# Minibinder variants against a histidine kinase domain

The target is a signal transduction histidine kinase dimerisation/phosphoacceptor domain-containing protein from Acetobacteraceae.

Target sequence: MDAASDSGIGSMRSDEARLRRQAERMAAIGRLARTVQHDINNLLTVILANLEMLKRTAAEGAPQRQLNRVEEAARRFDGTSRAILSLIRRPAGEVVPIRLSETLEALQPLLHMILPAPGAFALTLAKQDPPVLIERSAFEEALLALAQQIAEAQLRGPALDLRVAEEAEAGILDLTLPADLAEAARAQLATLVRGAGGRVEPGPDGEGLRLRLPRHDPA

Starting binder sequence: SELLRSLYRRIMDEARELIRLLKEAGFSRDILKMAAKVYAQVSLLYSAVSGEDTDDEVRDVERMV

Predicted complex (target, then binder):
């Protein structure tokens, strides 16, 4: 057996061991995230119950304003933590039916955090849209990565517009974004969308992109 | 990844601000300790993702409560 053949086999085993350790680390992070979310939920339950009691008896003015600030911070923390920790807990590679409107609504707090400037991010949801079959975690990560790229470009004014269009036989997502980022967005989304049985089209006004995913009715 | 690091940093910052407001509003020490435990747990997630050490930040929060 020649040295090149042995070197290749050893490298494959080393790569497999490294990938296994990485997968174990990610699984451990996912388990920790579940524990953390449970403890956050318990904390918030106790905080909100105490707030309700205290607000009934607190004096008007500064004491009430102080309690309102606590409530606002608690609800913001709840929304932020729930959105972020749910990303970690999602099984990688799992293809599941989703509704684009529900998924984008759940991502909205994270997209706002990445693009916080007033008017930078806009989201229009459909009242009804069909389920589509897609790798949910990859879809969410692609959108968040795109938003991060837009944020790093330091653009002013509207930077990302996401619109779920109404269509009975397909899930339709229209993305309007800076023209110099449109090809990168297409590249990031194309493999995922085609893997889901869909296609990436030019946007309806000739700007941006349209993702078209075939309707999938789960049993 | 830089995205996850940024997101976890925001959770930590929001948790720290919540703890500060809870203390100023006179919430019980038991509740403040629950919140500090949550902060430490989020900091552990941040460290696992970022590779950065947060022990000093966790100790600072523990001293607040």
């Amino acid at each position: 057996m020649d040295a090149a053949s042995d070197s290749g086999i050893g490298s494959m085993r080393s790569d497999e061991a490294r990938l296994r350790r990485q997968a174990e680390r990610m699984a451990a992070i996912g388990r920790l995230a579940r524990t953390v979310q449970h403890d956050i939920n318990n904390l918030l339950t106790v905080i909100l119950a105490n707030l309700e009691m205290l607000k009934r008896t607190a004096a008007e003015g500064a004491p009430q304003r102080q309690l309102n600030r606590v409530e606002e911070a608690a609800r913001r923390f709840d929304g932020t933590s729930r959105a972020i920790l749910s990303l970690i807990r999602r099984p990688a590679g799992e293809v599941v039916p989703i509704r684009l409107s529900e998924t984008l609504e759940a991502l909205q707090p994270l997209l706002h955090m990445i693009l916080p400037a007033p008017g930078a991010f806009a989201l229009t949801l459909a009242k009804q849209d069909p389920p589509v079959l897609i790798e949910r975690s990859a879809f969410e990560e692609a959108l968040l990565a795109l938003a991060q790229q837009i944020a790093e470009a330091q653009l002013r004014g509207p930077a990302l517009d996401l619109r779920v269009a109404e269509e009975a036989e397909a899930g339709i997502l229209d993305l309007t974004l800076p023209a110099d980022l449109a090809e990168a967005a297409r590249a990031q989304l194309a493999t995922l969308v085609r893997g889901a049985g869909g296609r990436v089209e030019p946007g309806p006004d000739g700007e941006g992109l349209r993702l078209r995913l075939p309707r999938h009715d789960p049993a | 990844s830089e995205l996850l690091r940024s997101l976890y940093r925001r959770i930590m910052d929001e948790a720290r601000e919540l703890i500060r407001l809870l203390k100023e509003a006179g919430f019980s020490r038991d509740i403040l300790k629950m919140a500090a435990k949550v902060y430490a747990q989020v900091s552990l997630l941040y460290s696992a993702v970022s590779g950065e050490d947060t022990d000093d930040e966790v100790r600072d929060v523990e001293r607040m409560v």

All structures and binding outcomes here are computed predictions, with no experiments behind them.

## 1. E14W+F27E+I31M

Binder E14 lies against target R76 and hydrogen-bonds to T80. Binder F27, in the loop, nestles among target N50, L51, L54 and V70, while binder I31 touches target V46.

The variant is a far poorer predicted binder and is dropped. It cannot be placed reliably, so its contacts are unknown. Putting a charge into F27's largely nonpolar site is a plausible cause, though no substitution is tested alone.

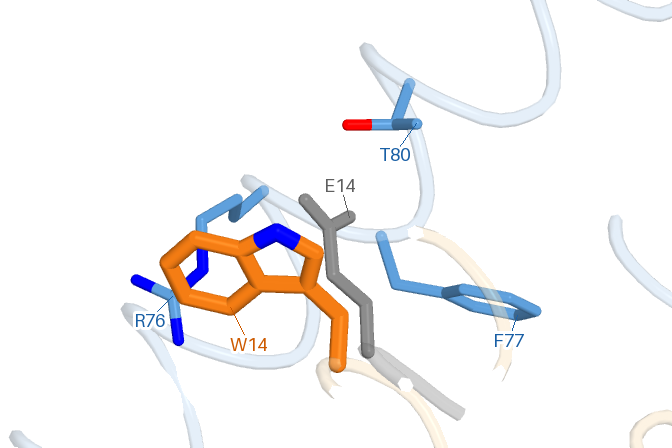
E14W laid onto the earlier pose near target R76, F77 and T80, with the old side chain gray, the new one orange and target residues blue. The close-ups each come from a single predicted structure, whose polar contacts are dashed; the text goes by what most predictions agree on, which may be fewer bonds.

## 2. A25D+F27M+A35W

Binder A25 rests against target Q66, binder F27 fills the site around target L51, and binder A35 faces target L43.

Together these substitutions are expected to hurt badly, and the starting design stays. No dependable binding geometry emerges. Tryptophan may be too large for alanine's space, or methionine may fill the loop's site less well than a rigid ring.

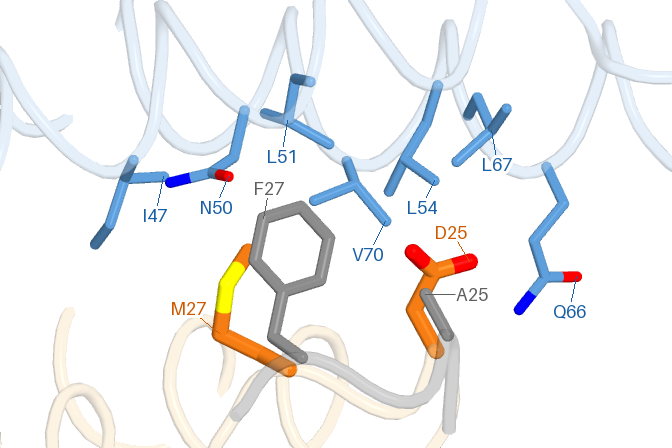
F27M and A25D, with target N50, L51, L54, Q66 and V70.

## 3. R10V+E24H+L44D

Binder R10 touches target M113 and hydrogen-bonds to its backbone. The backbone of binder E24 bonds to target Q66, and binder L44 meets target L32.

Predicted binding is about the same, so nothing is kept. V10 still touches M113, H24 adds side-chain contact and hydrogen bonding with Q66, and D44 only grazes L32. Neither the arginine's hydrogen bond nor the leucine's contact appears essential.

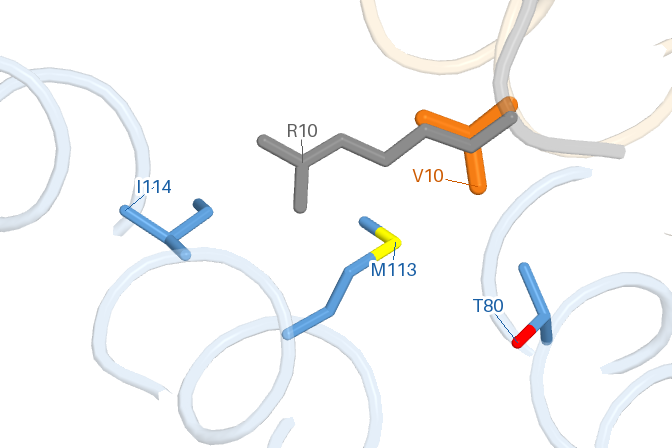
R10V beside target T80, M113 and I114.

## 4. L18Y+K37E+V38I

In the binder's first helix, L18 sits against target A73, A74 and F77. In its second, K37 brushes target D39, and V38 contacts target D39, I40, L43 and F77.

This is a poorer predicted binder and is set aside. Y18 additionally reaches target I47, E37 has no stable partner, and binder I38 and I11 both lose F77. The bulkier tyrosine may disturb packing around F77, or glutamate may be repelled by D39.

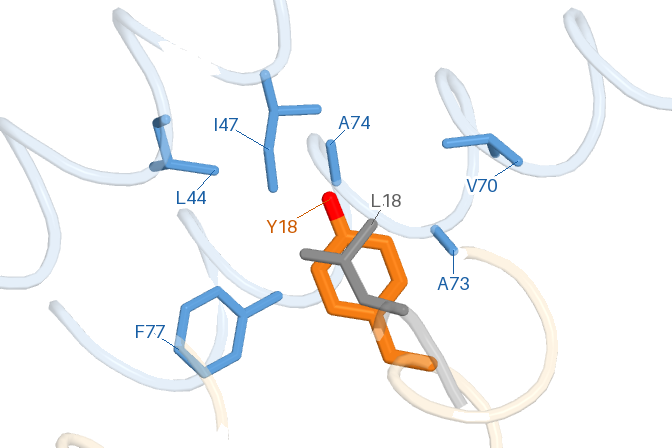
L18Y among target I47, A73, A74 and F77.

## 5. R10W+I31R

Binder R10 leans on target M113, and binder I31, early in the second helix, on target V46.

The pair is expected to make little difference and is not retained. W10 touches target T80 and M113, while R31 stays against V46. Arginine's long hydrocarbon stem can probably stand in for isoleucine while its charge remains in water.

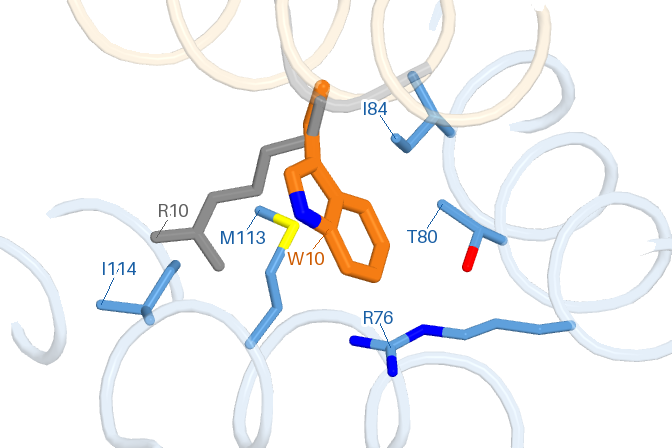
R10W with target R76, T80, I84 and M113.

## 6. E24D+L45M+A48G

Binder E24 bonds through its backbone to target Q66. Binder L45 covers target L32, A33 and V36, and binder A48 meets target I29.

The prediction hardly moves, leaving the starting design in place. D24 keeps the backbone bond, M45 extends to target L85, and G48 loses steady contact. A small gain may offset a small loss, or neither may matter much.

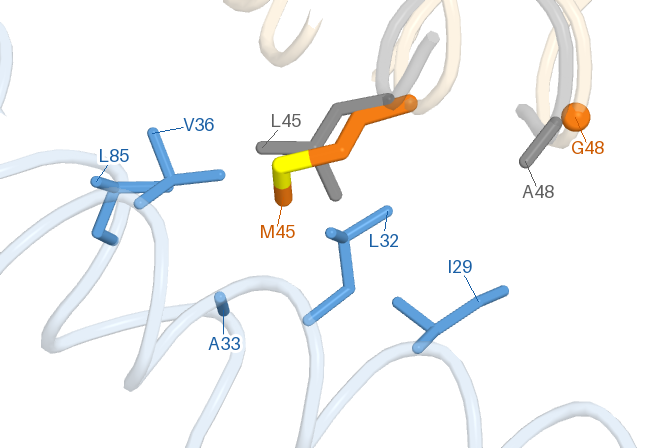
L45M and A48G near target I29, L32, A33, V36 and L85.

## 7. E24H+M34V+Q41N

Binder E24 engages target Q66, and binder M34 touches target L43. Binder Q41 lies against target V36 and D39, hydrogen-bonding to the latter.

These substitutions are expected neither to help nor to hurt, and none is kept. H24 bonds to Q66, V34 still reaches L43, and N41 retains the D39 bond with less packing. Each position keeps a partner, which may explain the tolerance.

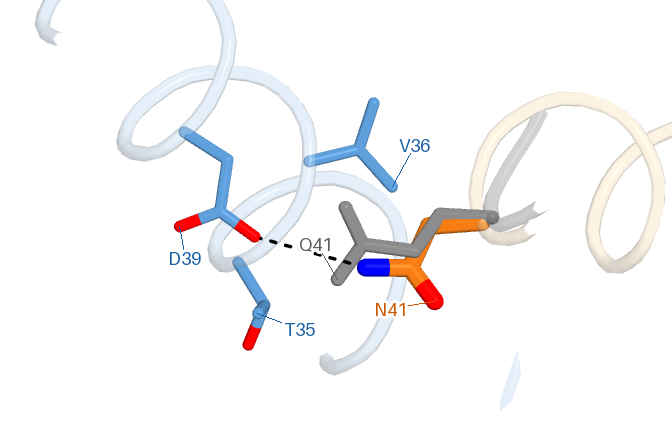
Q41N beside target T35, V36 and D39.

## 8. V38A+L45I

Binder V38 sits among target D39, I40, L43 and F77, while binder L45 spans target L32, A33 and V36.

The variant is a comparable predicted binder and is not adopted. I45 preserves leucine's contacts, but A38 only skims I40 and L43. The contacts do not explain why that loss costs so little.

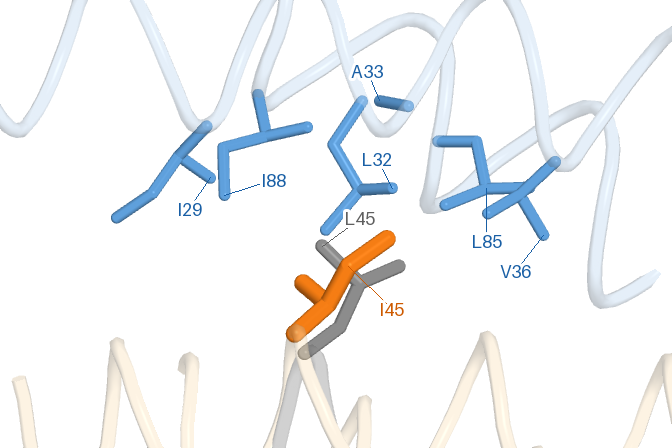
L45I with target L32, A33, V36 and their neighbors.

## 9. E24I+I31R

Binder E24 makes its backbone hydrogen bond to target Q66, and binder I31 adjoins target V46.

Expected binding is essentially unchanged, and the start remains the best design so far. I24 touches Q66 without the bond, and R31 again rests on V46. The backbone bond therefore seems dispensable.

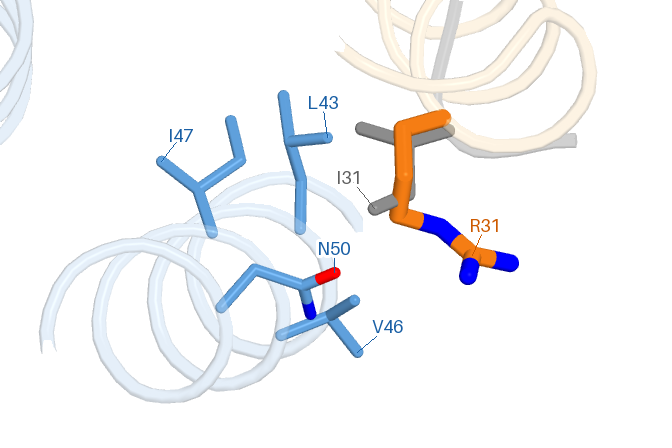
I31R near target L43, V46, I47 and N50.

## 10. L3M+Y8I+Q41Y

Binder L3 touches target L144, binder Y8 lies across target I84 and I88, and binder Q41 contacts target V36 and hydrogen-bonds to D39.

This is a better predicted binder, and all three substitutions are carried forward. M3 reaches target L87 and E141 as well as L144, I8 keeps I88, and Y41 lies against D39 without the hydrogen bond. Binder L7 also gains target I114, and binder V49 gains target I29. Improved nonpolar fit may be responsible, but no single substitution can be credited.

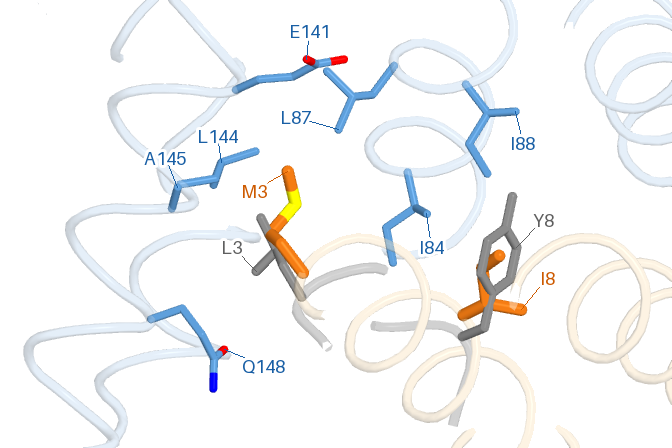
L3M and Y8I with target I84, L87, I88, E141 and L144.

## 11. R10L+V38Y

In the best design so far, binder R10 touches target T80 and M113 and bonds to the M113 backbone. Binder V38 meets target D39, I40, L43 and F77.

Predicted binding stays level, so the pair is left behind. L10 keeps M113, while Y38 contacts target V36, I40 and F77 and hydrogen-bonds to S81. Binder I11 loses S81, suggesting that the ring redistributes contacts without improving the overall fit.

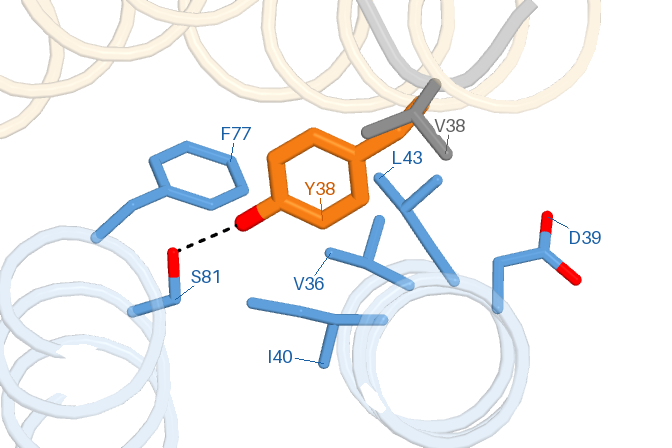
V38Y among target V36, I40, F77 and S81.

## 12. I8V+A25K+L45Q

Binder I8 contacts target I88, binder A25 target Q66, and binder L45 target L32 and A33.

No clear change in binding is expected, and the variant is not kept. V8 shifts to target I84, K25 hydrogen-bonds to Q66 as binder E24 loses its own bond there, and Q45 moves to target I29 and I88. These look like roughly even exchanges.

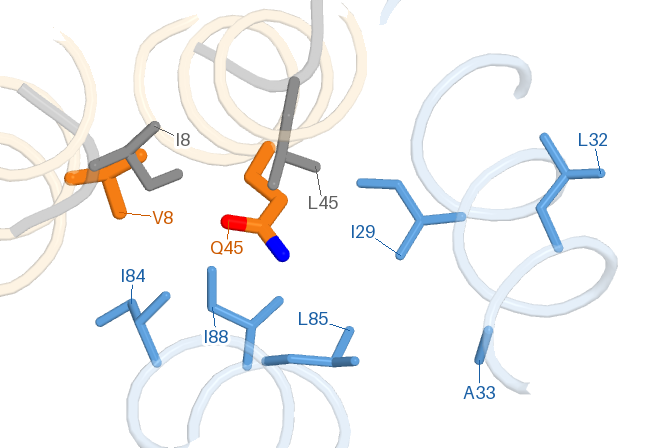
L45Q and I8V near target I29, L32, A33, I84 and I88.

## 13. E24Y+I31V

Binder E24 holds target Q66 through a backbone bond, and binder I31 now touches target V46 and N50.

The result is a similar predicted binder, leaving the best design so far unchanged. Y24 rests against Q66, and V31 makes only glancing contacts. Binder F27 picks up target I47, which may compensate for the shorter side chain.

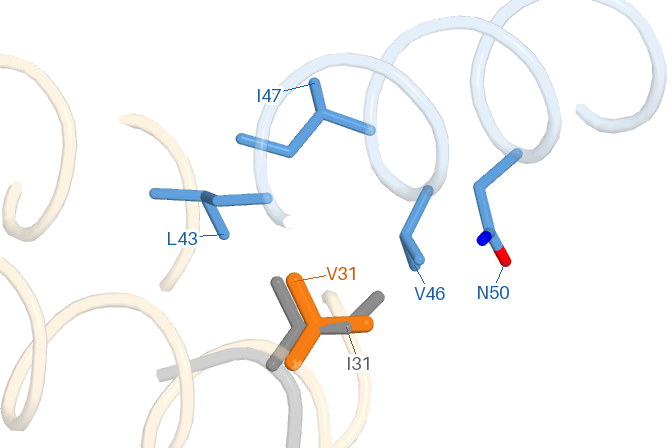
I31V beside target L43, V46, I47 and N50.

## 14. M3L+V38I

Binder M3 reaches target L87, E141 and L144, while binder V38 contacts target D39, I40, L43 and F77.

The pair is predicted to be about neutral and is not carried forward. L3 retains only L144, and I38 loses F77. This suggests that methionine is not essential to variant 10's gain, and that L18Y or K37E is likelier than V38I to explain variant 4.

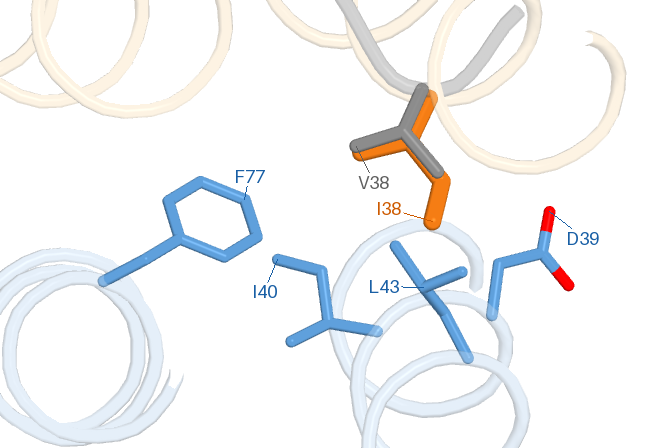
V38I with target D39, I40, L43 and F77.

## 15. I8L+R10K

Binder I8 touches target I88. Binder R10 lies against target T80 and M113, with a hydrogen bond to the M113 backbone.

These substitutions are expected to help, and both are kept. L8 spans target I84 and I88, while K10 simply rests on M113. Binder L4, L7 and I11 gain target I84, M113 and T80, respectively. Tyrosine at position 8 also reached both isoleucines, so the benefit may come from better seating of the first helix as a whole. Either substitution could be responsible.

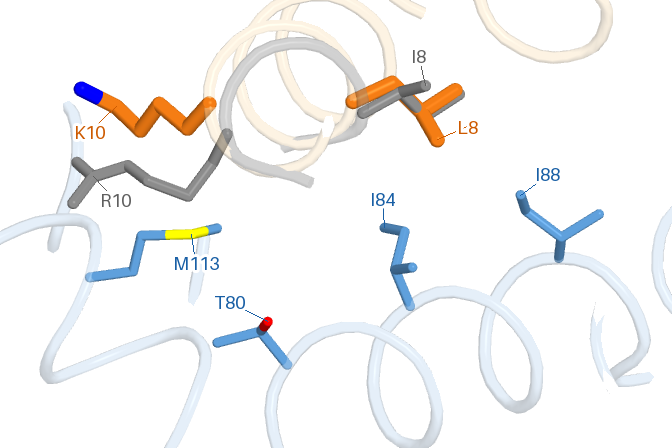
R10K and I8L with target T80, I84, I88 and M113.

## The best design and what the target wants

Variant 15 is the best overall. It carries L3M+Y8L+R10K+Q41Y relative to the start and is a far better predicted binder, with a confidently modelled interface.

Final binder sequence: SEMLRSLLRKIMDEARELIRLLKEAGFSRDILKMAAKVYAYVSLLYSAVSGEDTDDEVRDVERMV

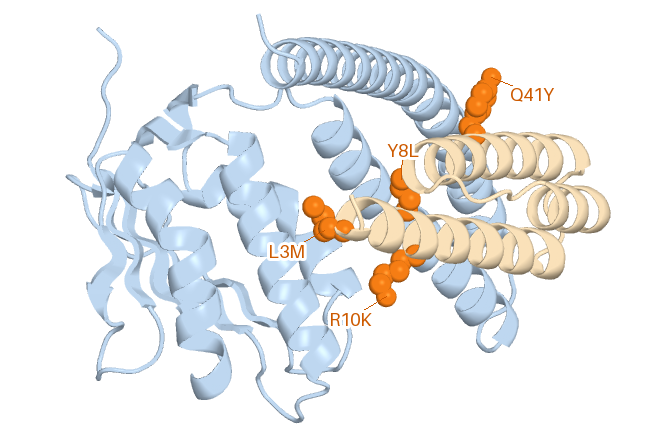
The final complex, with the target pale blue, the binder pale orange and side chains that differ from the start as orange spheres.

The predictions favor a long, mostly nonpolar face built from two helices and their connecting loop. On the binder's first helix, aliphatic L4, L7, L8 and I11 cover target I84, I88, M113 and I114. Binder A15 and L18 meet target F77, and binder E14 supplies a hydrogen bond to target T80. In the loop, aromatic F27 fills the site lined by target I47, L51, L54 and V70.

On the second helix, binder M34, A35 and V38 surround target L43. Binder Y41 and L45 cover target L32 and V36, and binder K37 forms a salt bridge with target D39. Leucine at binder position 8, lysine at 10 and tyrosine at 41 belong to the favored combinations, whereas positions 24, 31, 38 and 45 accept varied side chains with little predicted effect.

The predictions disfavor combinations that replace binder F27, put large aromatics at 14, 18 or 35, or introduce acids at 25 or 37. Because these changes come in groups, each is only a suspect, and the cautious choice is to keep the loop's phenylalanine, a small residue at 35, leucine at 18 and a positive charge facing target D39.